# Shaping a nanobody against archaeal Gar1

A phenylalanine on a strand of Gar1, an archaeal component of the H/ACA RNA-protein complex, marked the site addressed by this nanobody.

Target sequence: MNSHKRIRLLGAIQEIAFDGKYVVRATFAPNIGMSVLDNRKRVIGRVKRVFGPVNTPFVSIEPVDNYRLPDVVGKQVYVEGVDEHAKTKRRNG

Starting nanobody: EVQLVESGGGLVQPGGSLRLSCAASGRTSSILFMGWFRQAPGQEREFVALIFWRRGSTDYSDSAKGRFTISRDNAKNTVYLQMNSLKPEDTGVYFCAAFDISKGSKDYWGQGTQVTVSS

Predicted structure:
């Protein structure tokens, strides 16, 4: 059974915004609402918004209520169930 | 609304240095980070460097690491890109950008400043 492709590296958390969301410079544009995992496959949040240039998307992540790590900046995060068909509806203003 | 004005571009020989500036004005209180992007003729705009406004943490493209340094002056709402060891492939228009993650906000871009690295 070959199902390992359901988890894909999104990028490293760059910053915690004023509203508590995590910001990631991503290698691809995920769908809004996808689960975001840490390196231990714990769900740490969900994709809230995708913004920035098409070839350098930035992703804001709404953390789950009970996930509050003080050293989260720099940690790699992953999305679960990525479908490569969901691409590129983003535009820069 | 945020306005961005770049300056500091020019012609420089390979191995030389330039310092770009980007002054932000307007409603800057909700800016999360600012960055530099560049575009050579016939190519897509590519990421160069970014800096988060509050913490000052930075990130760089692979081509910029070790040669370019992004910094800021919060009192002036200005971001700088120090470019050292310039190469002909660094030639292009350098755009300053500001990103706001507030609901309903948009990305802001300057008009660009030309950097030409040529003997």
């Amino acid at each position: 059974m070959n199902s390992h492709k359901r988890i894909r590296l999104l990028g490293a958390i760059q910053e915690i915004a004023f509203d508590g969301k995590y910001v990631v410079r991503a290698t691809f544009a995920p769908n809004i609402g996808m689960s975001v995992l840490d390196n231990r496959k714990r769900v740490i949040g969900r994709v809230k918004r995708v913004f920035g240039p098409v070839n350098t998307p930035f992703v804001s992540i709404e953390p789950v209520d009970n996930y509050r790590l003080p050293d989260v900046v720099g940690k790699q995060v992953y999305v679960e169930g990525v479908d490569e068909h969901a691409k590129t509806k983003r535009r820069n203003g | 609304e945020v306005q961005l004005v770049e300056s500091g571009g020019g012609l420089v020989q390979p191995g030389g240095s330039l310092r770009l500036s980007c002054a932000a004005s307007g409603r800057t209180s909700s800016i999360l980070f600012m960055g530099w992007f560049r575009q050579a003729p016939g190519q897509e705009r590519e990421f160069v460097a970014l800096i988060f406004w509050r913490r000052g943490s930075t990130d760089y493209s692979d081509s910029a690491k070790g040669r370019f340094t992004i910094s800021r002056d919060n009192a002036k709402n200005t971001v700088y890109l120090q470019m050292n060891s310039l190469k002909p492939e660094d030639t292009g228009v350098y755009f300053c950008a500001a990103f706001d993650i507030s609901k309903g906000s948009k990305d802001y871009w300057g008009q660009g400043t030309q950097v030409t690295v040529s003997s």

That residue, target F51, formed a nonpolar patch with V23 and F58, in a site that also held charged E15, R25 and R49. Numbering is sequential along each chain and follows no antibody scheme. Nothing was assayed, and all structures and effects on binding were predicted by a model. Each step applied one edit to the running best, initially the starting nanobody.

## CDR1 and CDR3 at the polar margins

The first step, L32D, changed a CDR1 leucine that rested against target A17 and V23. The change was predicted to help binding and was carried forward. The aspartate left V23, stayed against A17 and hydrogen-bonded to the backbone of target F18. That bond may explain the gain, although contacts elsewhere also shifted, with binder F33 reaching target V23.

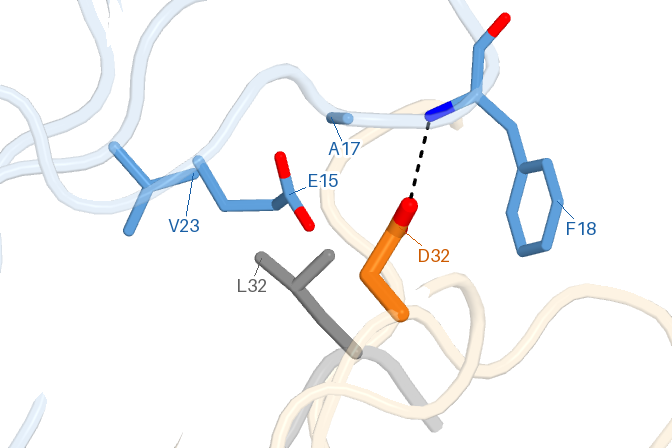
L32D, with the old side chain in gray, the new one in orange, and target E15, A17, F18 and V23 in blue. These views use one predicted model apiece and draw its polar contacts as dashes; some don't hold up in repeat predictions, and the text doesn't count them.

S105W replaced a CDR3 serine that grazed target R49. The computed result was a setback, so serine stayed. Tryptophan lay against target K48 and R49, but binder I101 lost target K21 and binder S102 lost target D19. The bulky ring probably displaced its own loop.

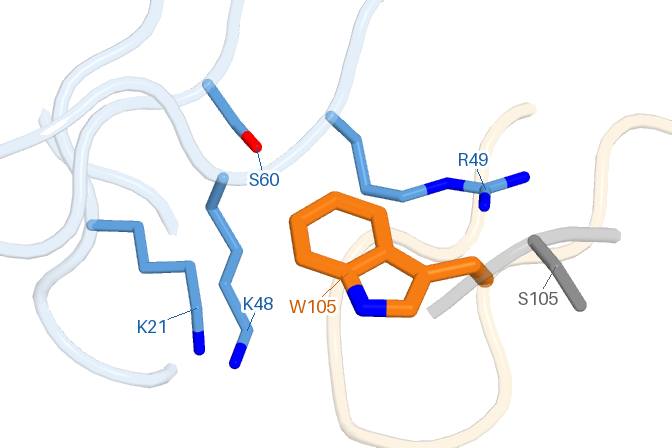
S105W beside target K21, K48, R49 and S60.

D107E lengthened a CDR3 aspartate that, by then, formed a salt bridge with target R49. Relative to the running best, the variant was expected to bind better, and the edit was kept. Glutamate traded the bridge for contact with target F51 and a hydrogen bond to the backbone of target G52, which its extra methylene may have brought within easier reach.

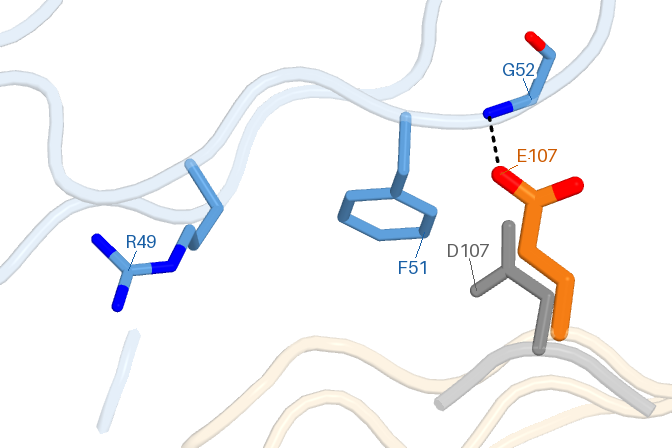
D107E with target R49, F51 and G52.

G104D put an acid in place of a CDR3 glycine that brushed target R49. Judged against the running best, the modelled hold was neither firmer nor looser, and glycine remained. Aspartate also only skimmed R49, apparently forming no useful charge pair.

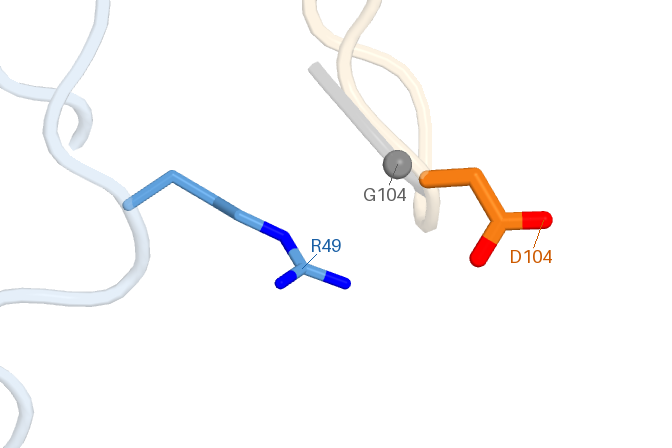
G104D near target R49.

## The CDRs around target V23

F52M exchanged a CDR2 phenylalanine lying across target Q14, E15 and V23. The predicted interaction suffered badly, and the edit was dropped. Methionine retained Q14 and E15 but missed V23, suggesting that a flexible chain could not replace the broad, rigid ring.

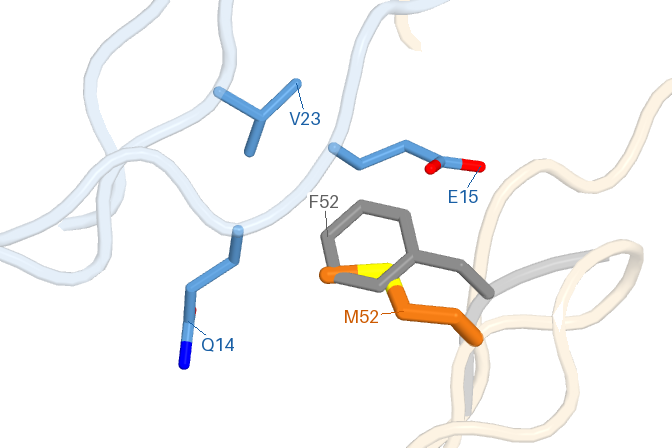
F52M with target Q14, E15 and V23.

S102E altered a CDR3 serine in light contact with target D19 and K21. The change was computed to be neutral and was not kept. Glutamate merely grazed D19 and made no salt bridge with K21, so its charge probably contributed little.

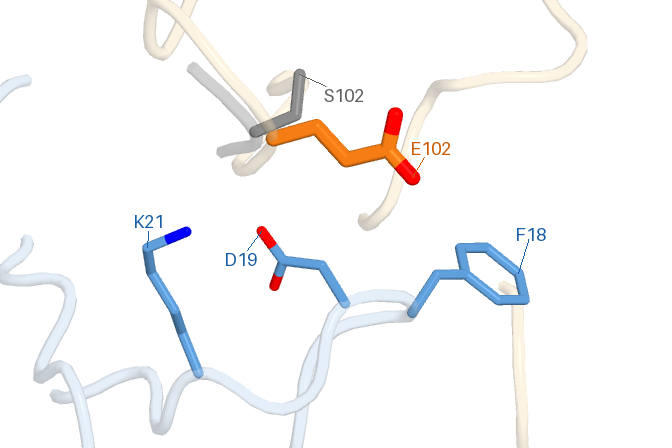
S102E beside target F18, D19 and K21.

I101V shortened a CDR3 isoleucine nestled among target A17, K21, V23 and F51. The prediction was an improvement, and valine entered the running best. It kept those partners except F51, which binder E107 also ceased to touch. The contacts alone did not explain the gain, though the smaller side chain may have fitted with less strain.

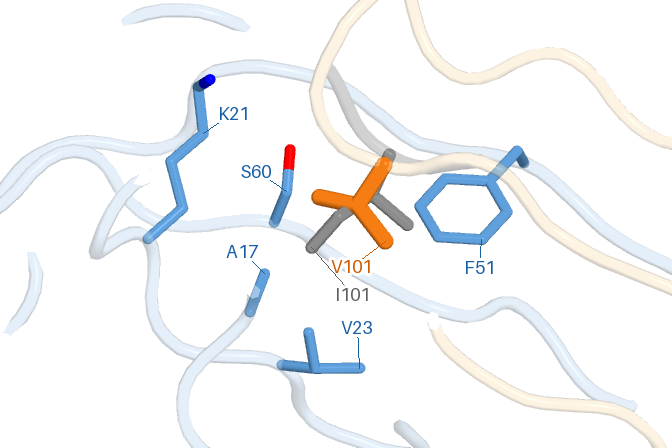
I101V among target A17, K21, V23 and F51.

F33V replaced a CDR1 ring that touched target V23, F51 and F58. Relative to the running best, the variant was predicted to bind far worse and was discarded. Valine only just reached F58, probably leaving much of the nonpolar patch poorly covered.

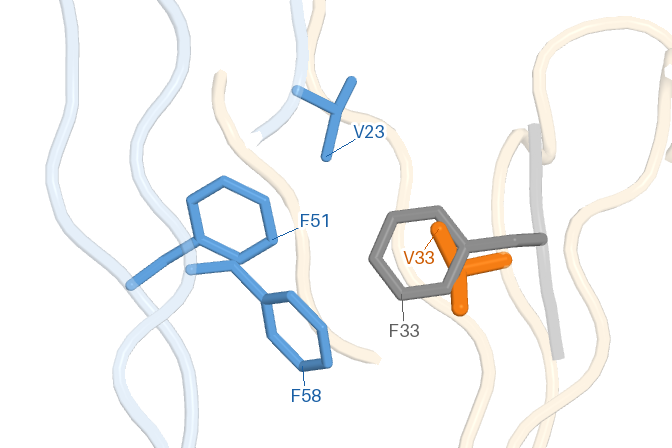
F33V with target V23, F51 and F58.

## The rim at target R49 and F18

S105A removed the hydroxyl from a CDR3 serine that now leaned on target R49 and F51. The computed hold was about as firm as before, and serine stayed. Alanine kept the same partners, while the backbone of binder G104 gained a hydrogen bond to target R49. The hydroxyl appeared dispensable.

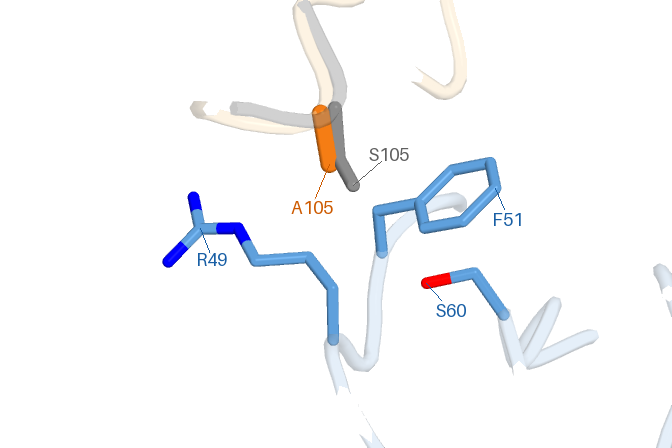
S105A beside target R49, F51 and S60.

G104D was tried again, now with binder V101 present and the glycine still brushing target R49. The predicted interaction was essentially unaffected, and the edit was set aside. Aspartate found no lasting partner and presumably faced solvent.

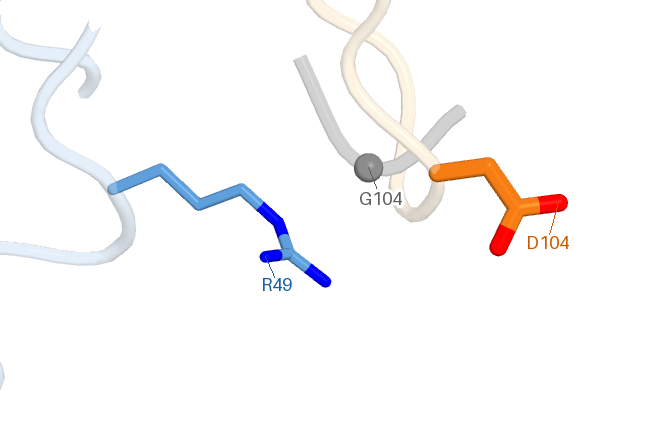
G104D with target R49.

R54I swapped a CDR2 arginine resting on target F18. The change was modelled as neutral, so arginine remained. Isoleucine met the same ring, suggesting that this contact depended on nonpolar carbon more than on charge.

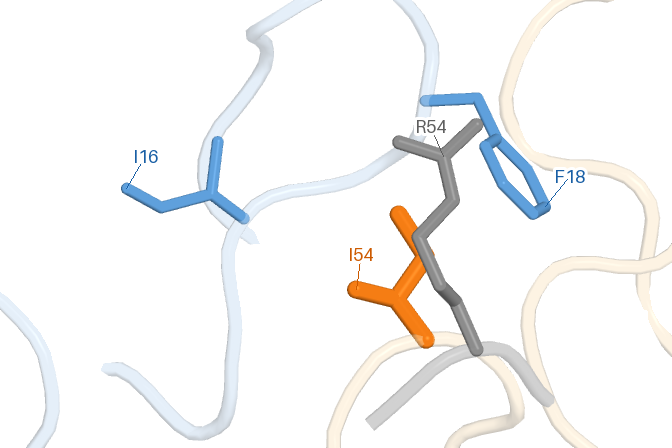
R54I near target I16 and F18.

G104A added a methyl group to the CDR3 glycine at the fringe of target R49. This step amounted to a neutral change in predicted binding and was not adopted. Alanine scarcely met R49 either, consistent with a peripheral position.

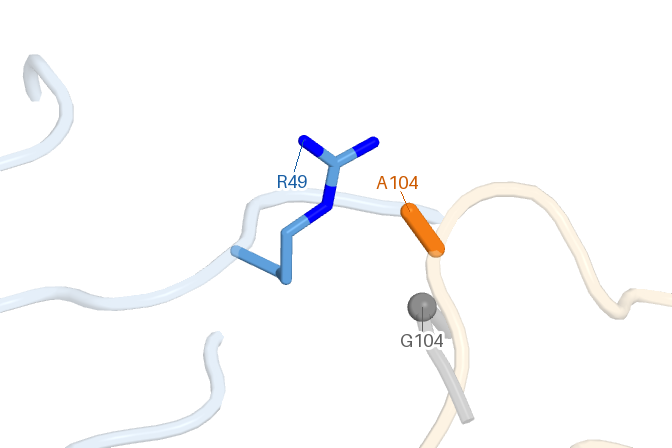
G104A beside target R49.

## CDR2 and CDR3 across the target strands

F52P placed proline where the CDR2 ring spanned target Q14, E15 and V23. The variant was expected to bind worse than the running best and was rejected. Proline touched only E15, which lost its salt bridge with binder R55 and lay near the like charge of binder D32. Both replacements at position 52 gave up target V23, a plausible shared cause, but the contacts did not explain why methionine fared worse.

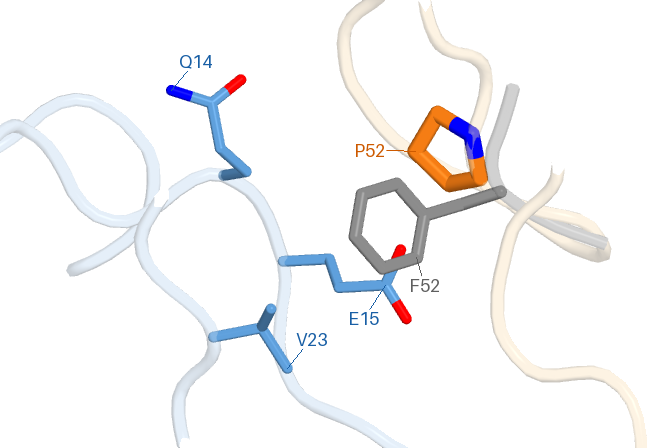
F52P with target Q14, E15 and V23.

F99N put a small amide in place of a CDR3 phenylalanine set against target F51 and F58. The modelled hold was much looser, and phenylalanine stayed. Asparagine kept F51 but lost F58, and binder framework W109 parted from target P53. A short polar group probably suited this aromatic surface poorly.

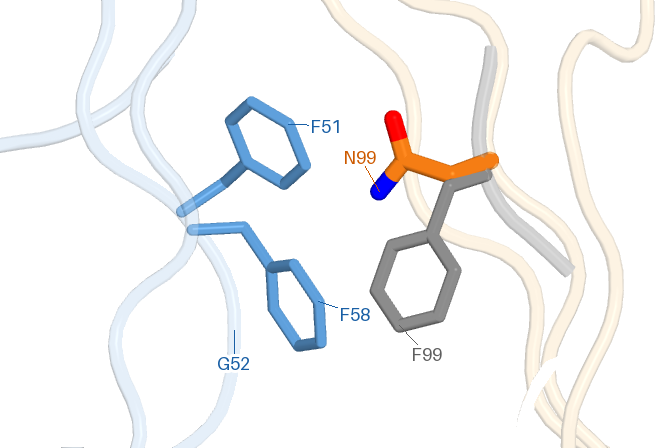
F99N beside target F51, G52 and F58.

S57K changed a CDR2 serine that hydrogen-bonded to target E15. The computed interaction was about the same, and the edit was not retained. Lysine lay along target Q14 and V73 without pairing with E15, while binder R54 gained a hydrogen bond to the backbone of target I16. These additions may have offset the lost bond.

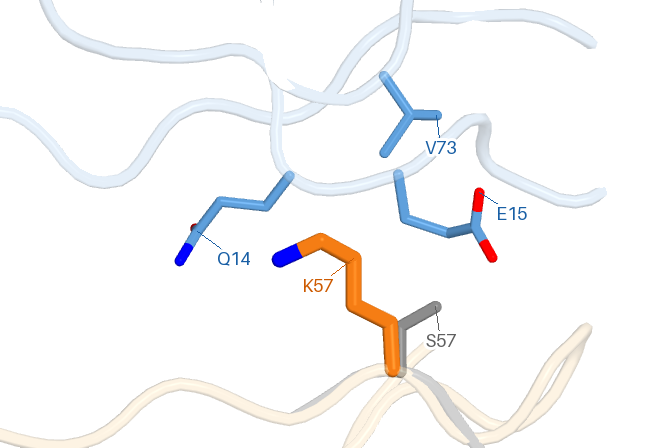
S57K with target Q14, E15 and V73.

F99I substituted a branched aliphatic chain for the CDR3 ring bridging target F51 and F58. The change was predicted to hurt binding and was dropped. Like asparagine, isoleucine retained F51 and lost F58. Its milder penalty may reflect its nonpolar character and the surviving contact between binder W109 and target P53.

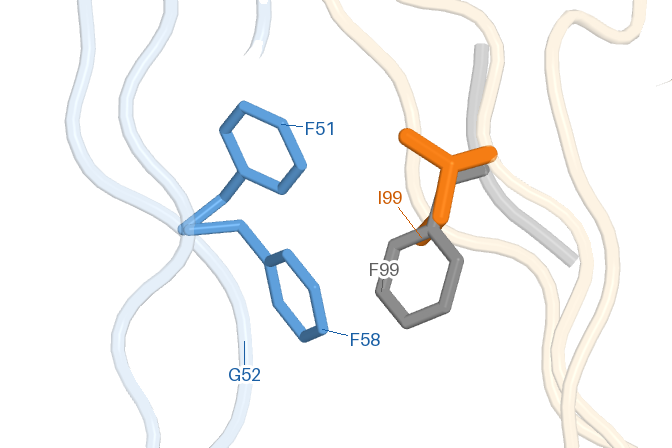
F99I near target F51, G52 and F58.

V101E introduced a charge where the CDR3 valine met target A17, K21 and V23. The prediction was a large setback, so valine remained. Glutamate kept A17 and hydrogen-bonded to target S60, but left K21 and V23. The new bond probably could not repay the lost packing and the cost of stripping water from a carboxylate.

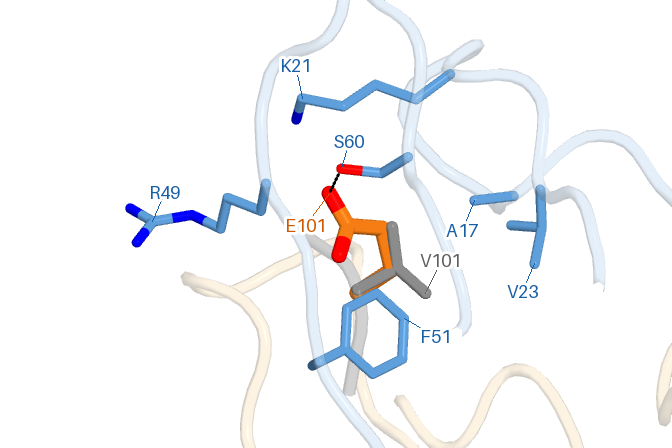
V101E among target A17, K21, V23 and S60.

S57D replaced the CDR2 serine hydrogen-bonded to target E15 with aspartate. Relative to the running best, the variant was computed to bind worse, and serine was retained. The bond gave way to neighbouring negative charges. Since lysine had lost the same bond without penalty, repulsion was the likelier cause.

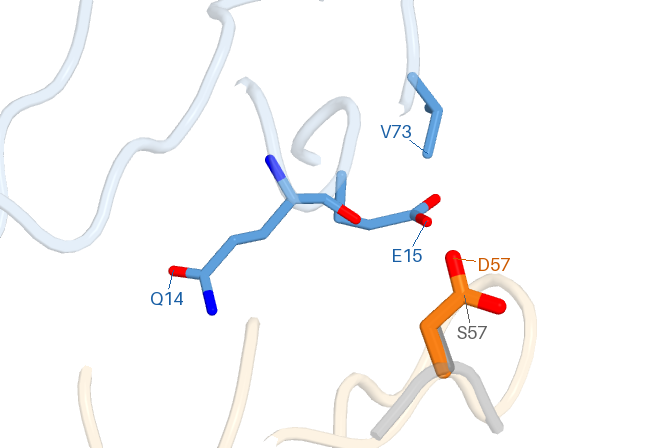
S57D beside target Q14, E15 and V73.

## The interface as a whole

The best design combined L32D, D107E and I101V. It was predicted to bind far better than the starting nanobody, with moderate confidence in the modelled interface.

Final nanobody: EVQLVESGGGLVQPGGSLRLSCAASGRTSSIDFMGWFRQAPGQEREFVALIFWRRGSTDYSDSAKGRFTISRDNAKNTVYLQMNSLKPEDTGVYFCAAFDVSKGSKEYWGQGTQVTVSS

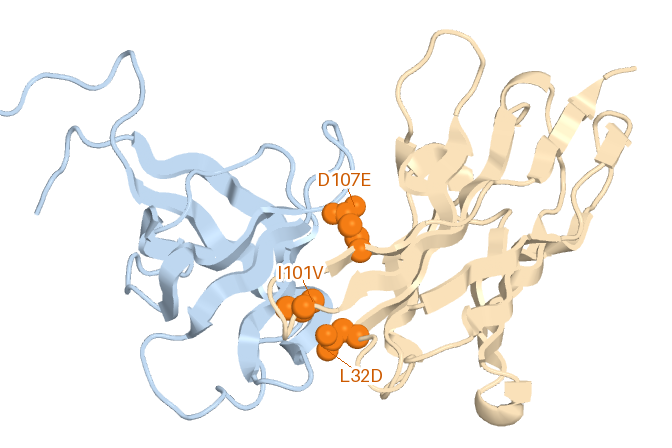
The final complex, with the target in pale blue, the binder in pale orange, and the side chains changed by L32D, I101V and D107E as orange spheres.

The predictions favored an aromatic core on the binder: F33 and F99 over target F51 and F58, and F52 stretching from target Q14 and E15 to V23. Beside it, they favored a compact nonpolar valine at binder position 101, with binder D32 and E107 hydrogen-bonding to the target backbone at F18 and G52, respectively. Framework contacts and the salt bridges from binder R55 and D59 to target E15 and R25 were present but not directly tested.

Binder positions 54, 102 and 104 tolerated the replacements tried, without gain. The predictions argued against removing the core rings, placing an acid at binder position 101 or 57, and crowding position 105 with tryptophan, where a small serine or alanine sufficed.